The target is a helix-turn-helix domain-containing protein from Pseudomonadota.

Target sequence: MQTKEFGKRLRAARERSNLTQERLGMELGVSKTTVSSWELGNDPPRFSYLLELKRVLDVSLDELVYGHDADLREAQTITTSDDGEVALIKAYRRLTIKRRKALLGLIEE

Starting minibinder sequence: MTLEELAKEILKEYFPDVPDHHLDVVTFMLVQNVEKAKKIKDDEDLSEEELKKLEKVVRKIIRDDEKDIKKIIKEMEKSQ

This is the structural model for those sequences.
């Protein structure tokens, strides 16, 4: 996962909120330059800013981090009683994000 | 072992009762902060020497930001 992709999603969320980089920086107590650096993918924000970004920009952390959660904005509920399917879901949830993408690429051909 | 895998394992030491999927956002941000500090990529297998050095960096970041990490984990639990 690339820091540049996180930065692009952050910029999009800021623009949707009609905030300039300077105004967002004022809300968070950081400089315009710091916000610009996050959006360009030069630096990630520290943990202390993630919840503030969620609050100010009205965006989920999953959307900022992964992007693909925007396509899953409304979670689909799938019900199964098959032990094999349950085991697969549990194993998938234990994977890193990189490995989840690799697995999905393998099986979705 | 990649940096992402190392970071996740260490996070589970600090938060053993938290389900893996609630740690995903924290794992991602932790990796990004470590990569920035050490200029390495998270998708490459690390040598045993690199793992030992990066383990210390990961633990330091977790300890420094533990309060905020806990808040993020609680937020992920509410949305899940």
């Amino acid at each position: 996962m690339q820091t540049k992709e996180f930065g692009k999603r952050l910029r999009a969320a800021r623009e949707r909120s009609n905030l300039t980089q300077e105004r967002l920086g004022m809300e968070l107590g950081v400089s315009k330059t710091t916000v610009s650096s996050w959006e360009l993918g030069n630096d990630p924000p520290r943990f202390s800013y993630l919840l503030e970004l969620k609050r100010v920009l009205d965006v989920s952390l999953d959307e900022l981090v992964y992007g693909h959660d925007a396509d899953l904005r409304e979670a689909q509920t799938i019900t199964t009683s098959d032990d094999g399917e349950v085991a697969l879901i549990k194993a998938y949830r234990r994977l890193t994000i990189k490995r989840r993408k690799a697995l999905l690429g393998l099986i979705e051909e | 072992m990649t940096l992402e895998e190392l970071a996740k394992e260490i996070l589970k030491e600090y938060f053993p009762d938290v389900p893996d999927h609630h740690l995903d956002v924290v794992t991602f941000m932790l990796v990004q902060n470590v990569e920035k500090a050490k200029k390495i990529k998270d998708d490459e297998d690390l040598s045993e020497e690199e793992l030992k050095k990066l383990e210390k960096v990961v633990r330091k970041i977790i300890r420094d930001d533990e309060k905020d990490i806990k808040k993020i984990i609680k937020e992920m639990e509410k949305s899940q």

Every structure and binding effect described here is predicted by computation rather than measured.

Problem: The starting design is the first parent, meaning the best design so far. Label the predicted effect of making L30F, K36P and D42E in it: beneficial, detrimental or neutral.

Solution: Strongly detrimental, so the parent stays. The variant cannot be placed reliably on the target. In the parent, Lys36 rests against target Asp43 and Pro44 and forms a salt bridge with the former, while Leu30 and Asp42 hardly reach the target. Proline removes that charge and may distort the binder's helix 2, though its effect is not isolated.

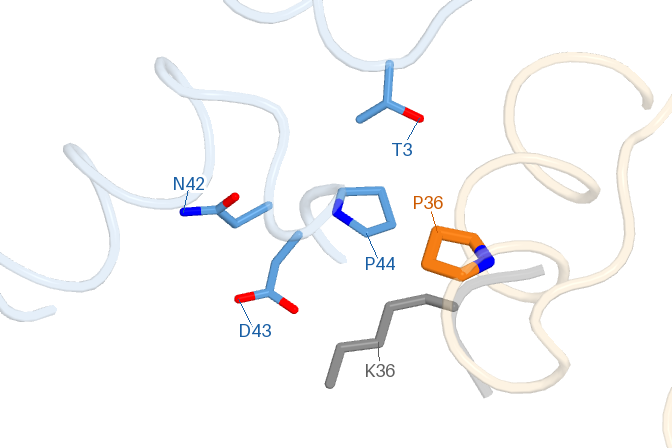
K36P laid onto the parent's pose near target Thr3, Asn42, Asp43 and Pro44, with the old side chain gray, the new one orange and target residues blue. In every panel, a dashed line is a polar contact in that particular model; the description keeps to bonds found in a majority of the models.

Problem: Relative to the parent, would E75D be expected to raise or lower binding?

Solution: Neither; binding is likely about unchanged, and the parent stays. Like the glutamate, Asp75 in binder helix 3 touches target Leu51 and forms a salt bridge with Lys54, so either acid seems to serve. Binder Asp43 also gains a salt bridge to target Lys98, without evident benefit.

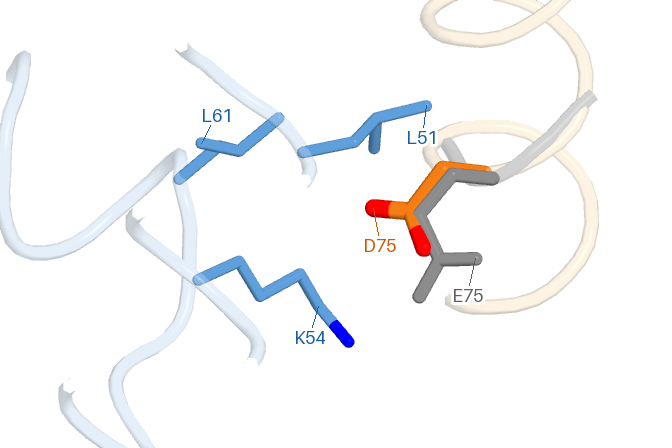
E75D beside target Leu51, Lys54 and Leu61.

Problem: Determine whether predicted binding rises after Q32W.

Solution: Yes, it rises sharply, and this variant becomes the parent. Gln32 in binder helix 2 hydrogen-bonds to target Thr3 and touches Pro44. Tryptophan gives up that bond but spreads across target Thr3, Phe6, Gly41, Asp43, Pro44 and Pro45, and its broad ring probably buries surface that glutamine leaves open. Nearby, binder Asn33 now meets target Pro44, and binder Lys36 hydrogen-bonds to the backbone of target Asn42.

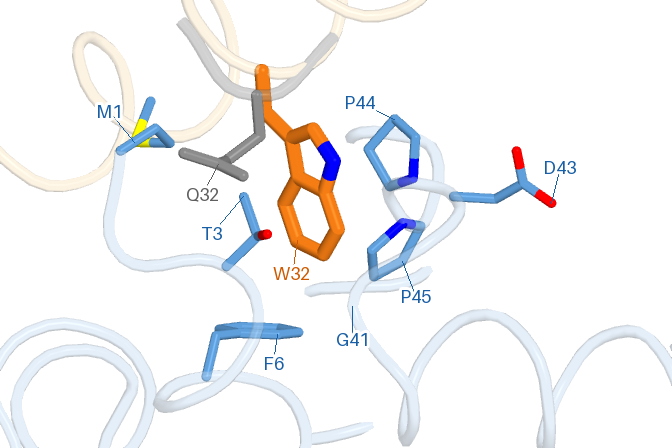
Q32W among target Thr3, Phe6, Gly41, Asp43, Pro44 and Pro45.

Problem: Please say whether V25W tends to improve or spoil predicted binding.

Solution: It tends to spoil it badly, and is discarded. Val25 in binder helix 2 sits against target Leu61 and Val65. Tryptophan keeps Leu61 but trades Val65 for Tyr66, adding a backbone hydrogen bond there. Meanwhile, binder Glu75 and Met76 lose target Lys54 and Leu61, respectively, suggesting that the bulky ring pushes helix 3 away.

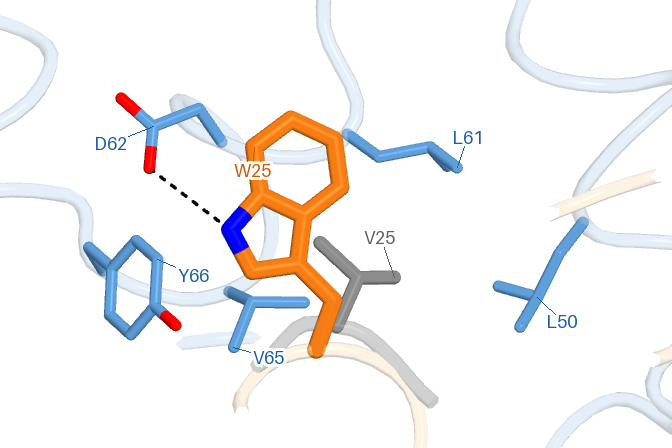
V25W with target Leu61, Val65 and Tyr66.

Problem: Does M29Y reduce the binder's predicted affinity?

Solution: Yes, it seems to decrease, so the parent stays. Met29 in binder helix 2 lies among target Pro44, Pro45, Phe47 and Leu50. Tyrosine exchanges the two prolines for Phe6 and Val65, while binder Asp24 and Val25 lose some packing and Glu75 loses its salt bridge. Flexible methionine probably fits this hydrophobic site better than a rigid ring does.

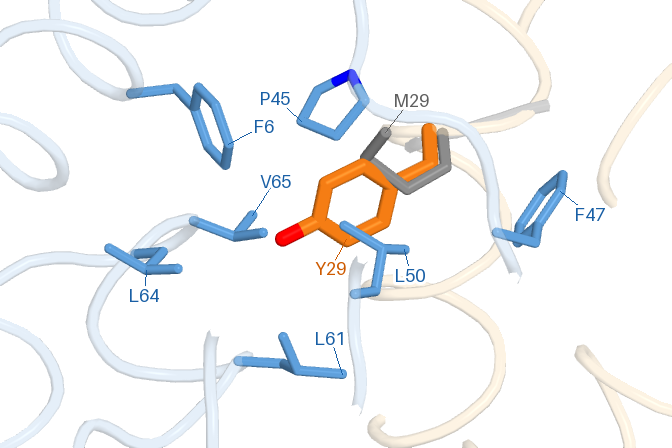
M29Y among target Phe6, Pro45, Phe47, Leu50 and Val65.

Problem: Explain whether the F28Y variant gains or loses predicted affinity compared with the parent.

Solution: Neither; predicted affinity is roughly conserved, and the parent stays. Phe28 in binder helix 2 contacts target Met1, Gln2, Thr3, Phe6, Val65 and Ile97. Tyrosine leans only on Met1 and Val65 but hydrogen-bonds to the Gln2 backbone, which may offset the lost packing.

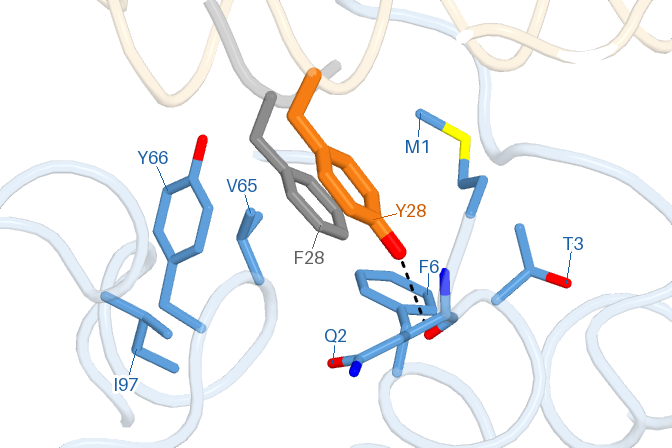
F28Y with target Met1, Gln2, Thr3, Phe6 and Val65.

Problem: Choose one label for the predicted effect of L30V, D65I and E75W together: beneficial, detrimental or neutral.

Solution: Highly detrimental, and none is kept. Binder position 30 still only grazes target Phe47, and position 65 still rests on it. Trp75 stays against target Leu51 and Lys54 but cannot form the salt bridge, and binder Asp68 and Met76 lose target Ser48 and Leu61, respectively. Helix 3 may be seated less well, but no single mutation can be blamed.

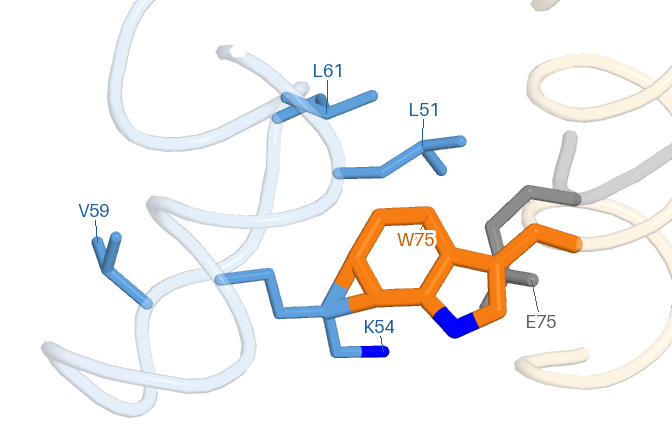
E75W beside target Leu51, Lys54, Val59 and Leu61.

Problem: Would K71R be expected to raise or lower binding relative to the parent?

Solution: Neither; it likely leaves binding much the same, and is not kept. Lysine and arginine are both positive, and from this spot in binder helix 3 each only brushes target Leu51.

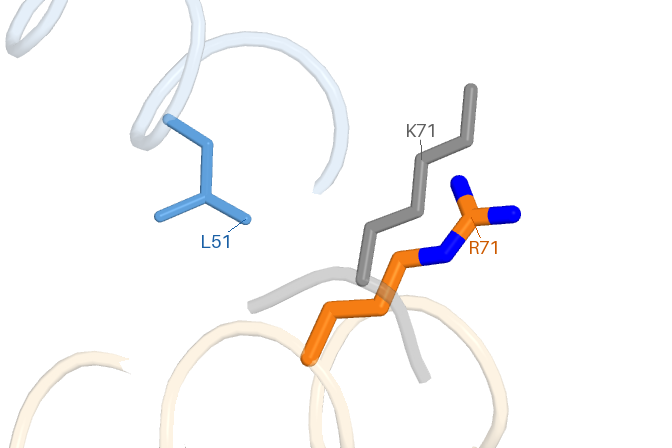
K71R near target Leu51.

Problem: Determine whether computed binding rises after D20P and N33H.

Solution: Yes, it rises, and both helix 2 mutations pass into the parent. Where Asn33 touches only target Pro44, His33 also reaches Phe47 and hydrogen-bonds to the Pro45 backbone. Binder Leu30 settles against target Phe47 too. Asp20 scarcely meets target Arg93 and Pro20 has no lasting contact, so histidine's polar ring is the likelier contributor, though it is not tested alone.

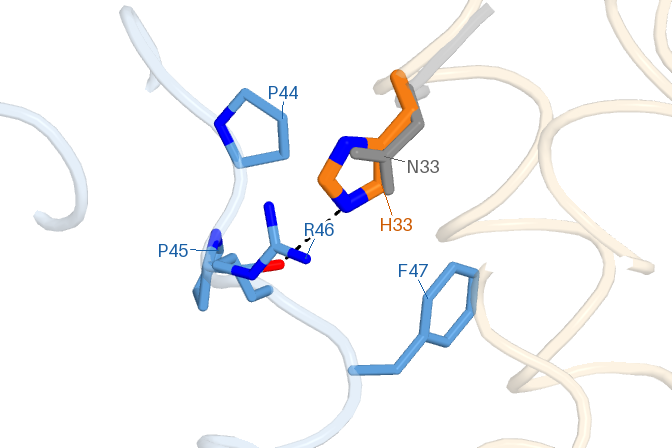
N33H with target Pro44, Pro45, Arg46 and Phe47.

Problem: Please say whether combining K8F, F28Y and E35V tends to improve or spoil predicted binding.

Solution: It tends to improve it, giving a new parent. Lys8 in binder helix 1 lies near target Arg100, so replacing it may relieve charge repulsion, although Phe8 makes no stable contact. Tyr28 again trades some packing for a hydrogen bond to the target Gln2 backbone, and binder position 35 remains at the fringe of target Met1. Since F28Y alone is neutral in an earlier parent, the gain may depend on the other mutations or on the combination.

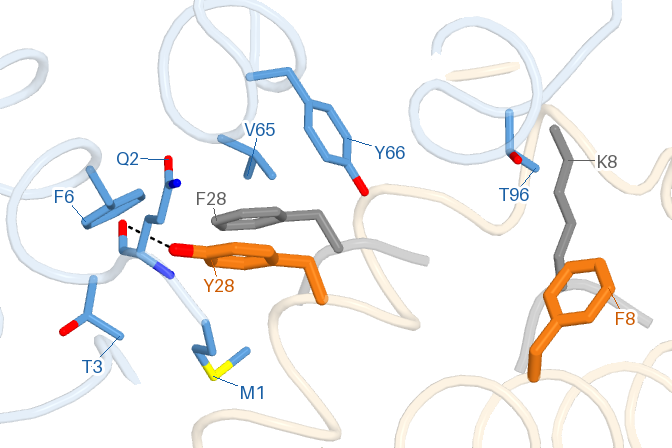
F28Y and K8F with target Met1, Gln2, Val65 and Thr96.

Problem: Does I72W reduce modelled affinity for the target?

Solution: Yes, it seems to decrease greatly, and the parent stays. Ile72 in binder helix 3 nestles against target Phe47, Leu50 and Leu51. Tryptophan keeps both leucines but leaves Phe47 for Leu61, and binder Glu75 loses its packing and salt bridge with target Lys54. The ring is probably too large for the helix to sit closely.

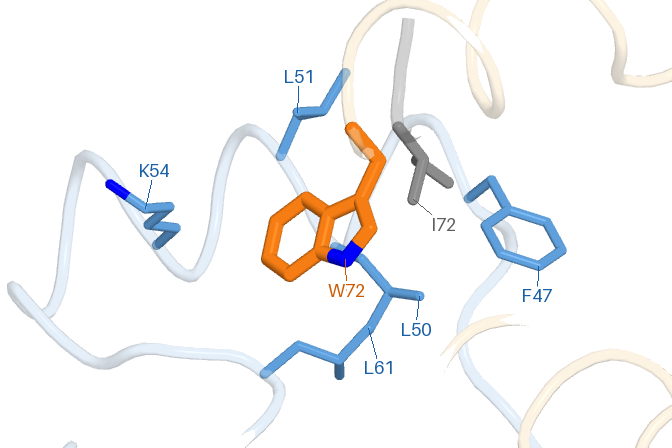
I72W among target Phe47, Leu50, Leu51, Lys54 and Leu61.

Problem: Explain whether the Y28H variant gains or loses computed affinity compared with the parent.

Solution: It loses computed affinity, so Tyr28 stays. Histidine still touches target Met1 and Val65 but lacks the hydrogen bond to Gln2, and new binder contacts with target Met1 and Arg93 do not compensate. Phenylalanine manages without that bond, so histidine may suffer from offering neither the bond nor phenylalanine's wider hydrophobic packing.

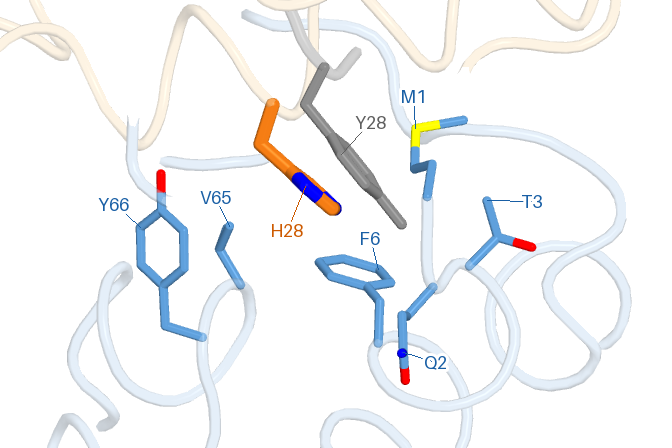
Y28H with target Met1, Gln2 and Val65.

Problem: Choose one label for the predicted effect of T2Q with W32V: beneficial, detrimental or neutral.

Solution: Severely detrimental, and both are dropped. Binder position 2, in a loop, has no persistent target contact either way. Val32 retains only target Thr3 and Pro44 from tryptophan's broad footprint, and binder Lys36 loses its salt bridge to target Asp43. Together with the Q32W result, this points to the missing ring as the likely cause.

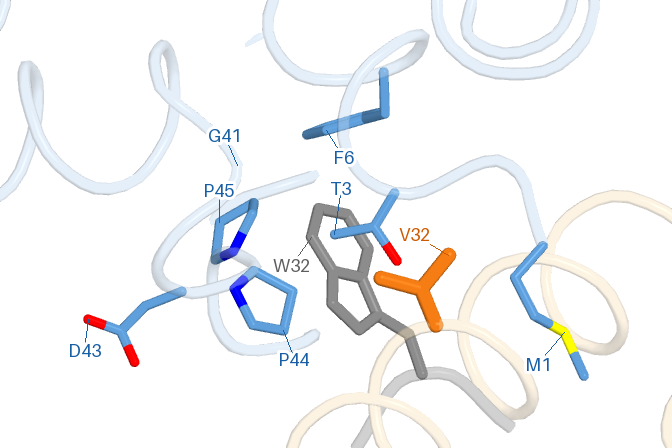
W32V among target Met1, Thr3, Phe6, Asp43, Pro44 and Pro45.

Problem: Relative to the parent, would D24G be expected to raise or lower binding?

Solution: Neither; binding likely holds about steady, and the parent stays. In binder helix 2, glycine loses the aspartate's packing against target Tyr66 but keeps the backbone hydrogen bond to it, which needs no side chain. Added contacts from binder Glu4 and Tyr28 may also cushion the loss.

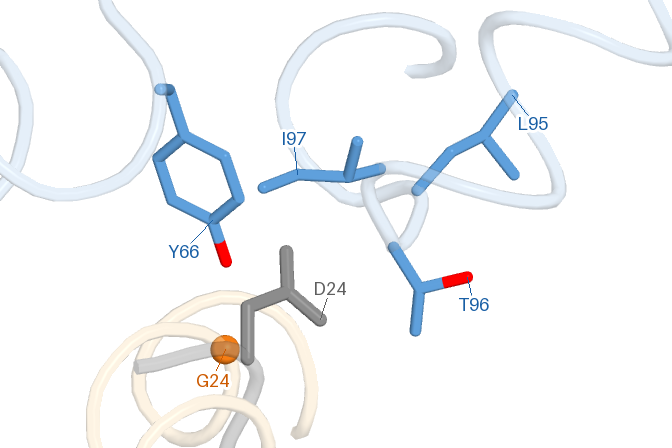
D24G near target Tyr66, Leu95, Thr96 and Ile97.

Problem: Determine whether predicted binding rises after E4N, M29R and K36L.

Solution: No, it falls steeply, and the parent stays. No dependable bound structure emerges, so only the parent's contacts offer clues. Arg29 would bring a charge against hydrophobic target Phe47 and Leu50, while Leu36 would forfeit the salt bridge to target Asp43 and the hydrogen bond to Asn42. Either could matter more than replacing Glu4 in helix 1, which only skims target Lys98.

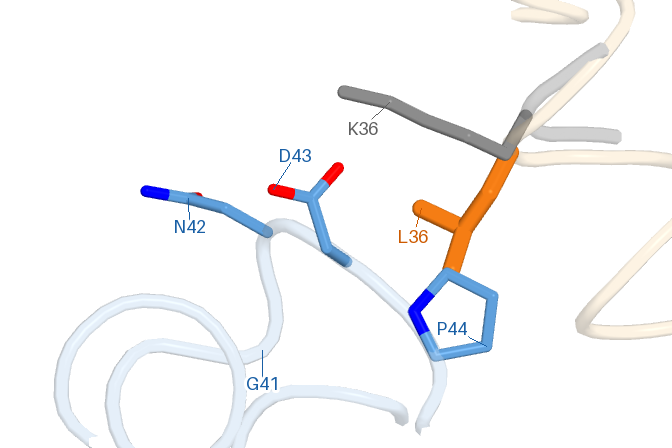
K36L laid onto the parent's pose near target Gly41, Asn42, Asp43 and Pro44.

Problem: Please say whether Y28W with I69F tends to improve or spoil modelled binding.

Solution: The pair tends to spoil it, and is not kept. Trp28 adds contacts with target Thr3 and Phe6 but loses the hydrogen bond to Gln2. In binder helix 3, Phe69 meets target Phe47 just as isoleucine does. Either larger side chain may fit less comfortably, but the contacts do not settle the cause.

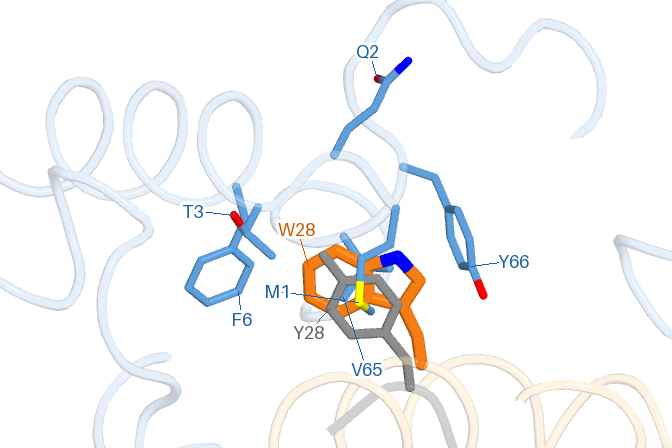
Y28W with target Met1, Gln2, Thr3, Phe6 and Val65.

Problem: Does I69T reduce the binder's predicted affinity?

Solution: Yes, it seems to decrease, so Ile69 stays. Isoleucine presses against target Phe47, whereas the smaller, more polar threonine hardly reaches it. The lost hydrophobic cover probably outweighs new contacts made by binder Glu4, Tyr28 and Asp42.

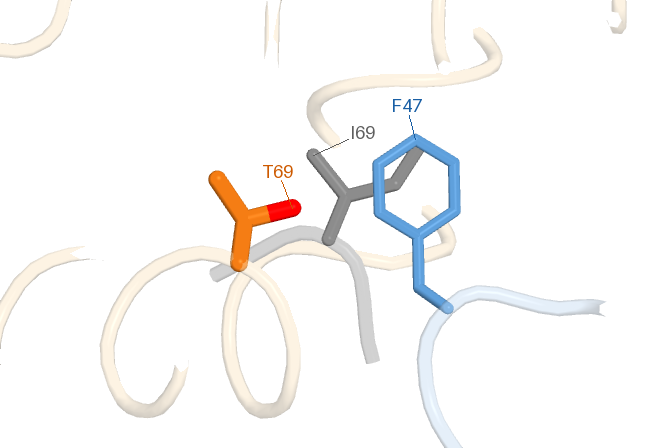
I69T beside target Phe47.

The best design overall carries K8F, D20P, F28Y, Q32W, N33H and E35V. It is predicted to bind far better than the starting design, with a confidently modelled interface.

Final sequence: MTLEELAFEILKEYFPDVPPHHLDVVTYMLVWHVVKAKKIKDDEDLSEEELKKLEKVVRKIIRDDEKDIKKIIKEMEKSQ

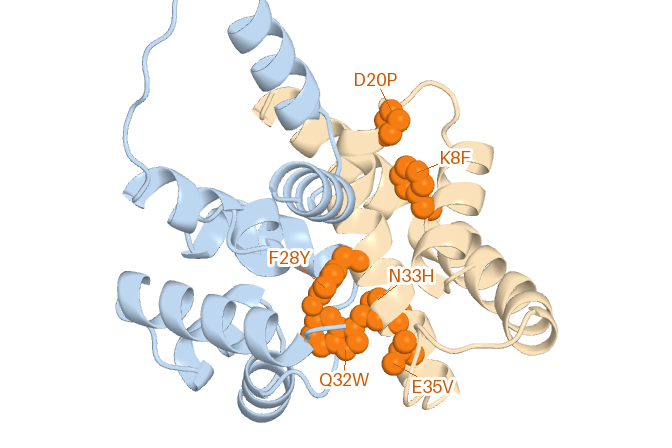
The final complex, with the target pale blue, the binder pale orange and side chains that differ from the start as orange spheres.

The predictions favor an interface carried by binder helices 2 and 3. In helix 2, they favor tryptophan at 32, spanning the target's N-terminal residues and its Gly41 to Pro45 loop. Lysine at 36 and histidine at 33 add polar bonds to that loop, though their support comes from combined mutations. Position 28 suits tyrosine or phenylalanine, 25 a compact valine and 29 a flexible, nonpolar methionine. In helix 3, the predictions favor isoleucines at 69 and 72 on the target patch formed by Phe47, Leu50 and Leu51, and probably an acid at 75 facing target Lys54.

Binder positions 24 and 71 tolerate the changes tried. The predictions weigh against tryptophan at 25 or 72, tyrosine at 29, histidine at 28 and threonine at 69. With less direct evidence, they also disfavor a small residue at 32, a charge at 29 and the loss of lysine at 36.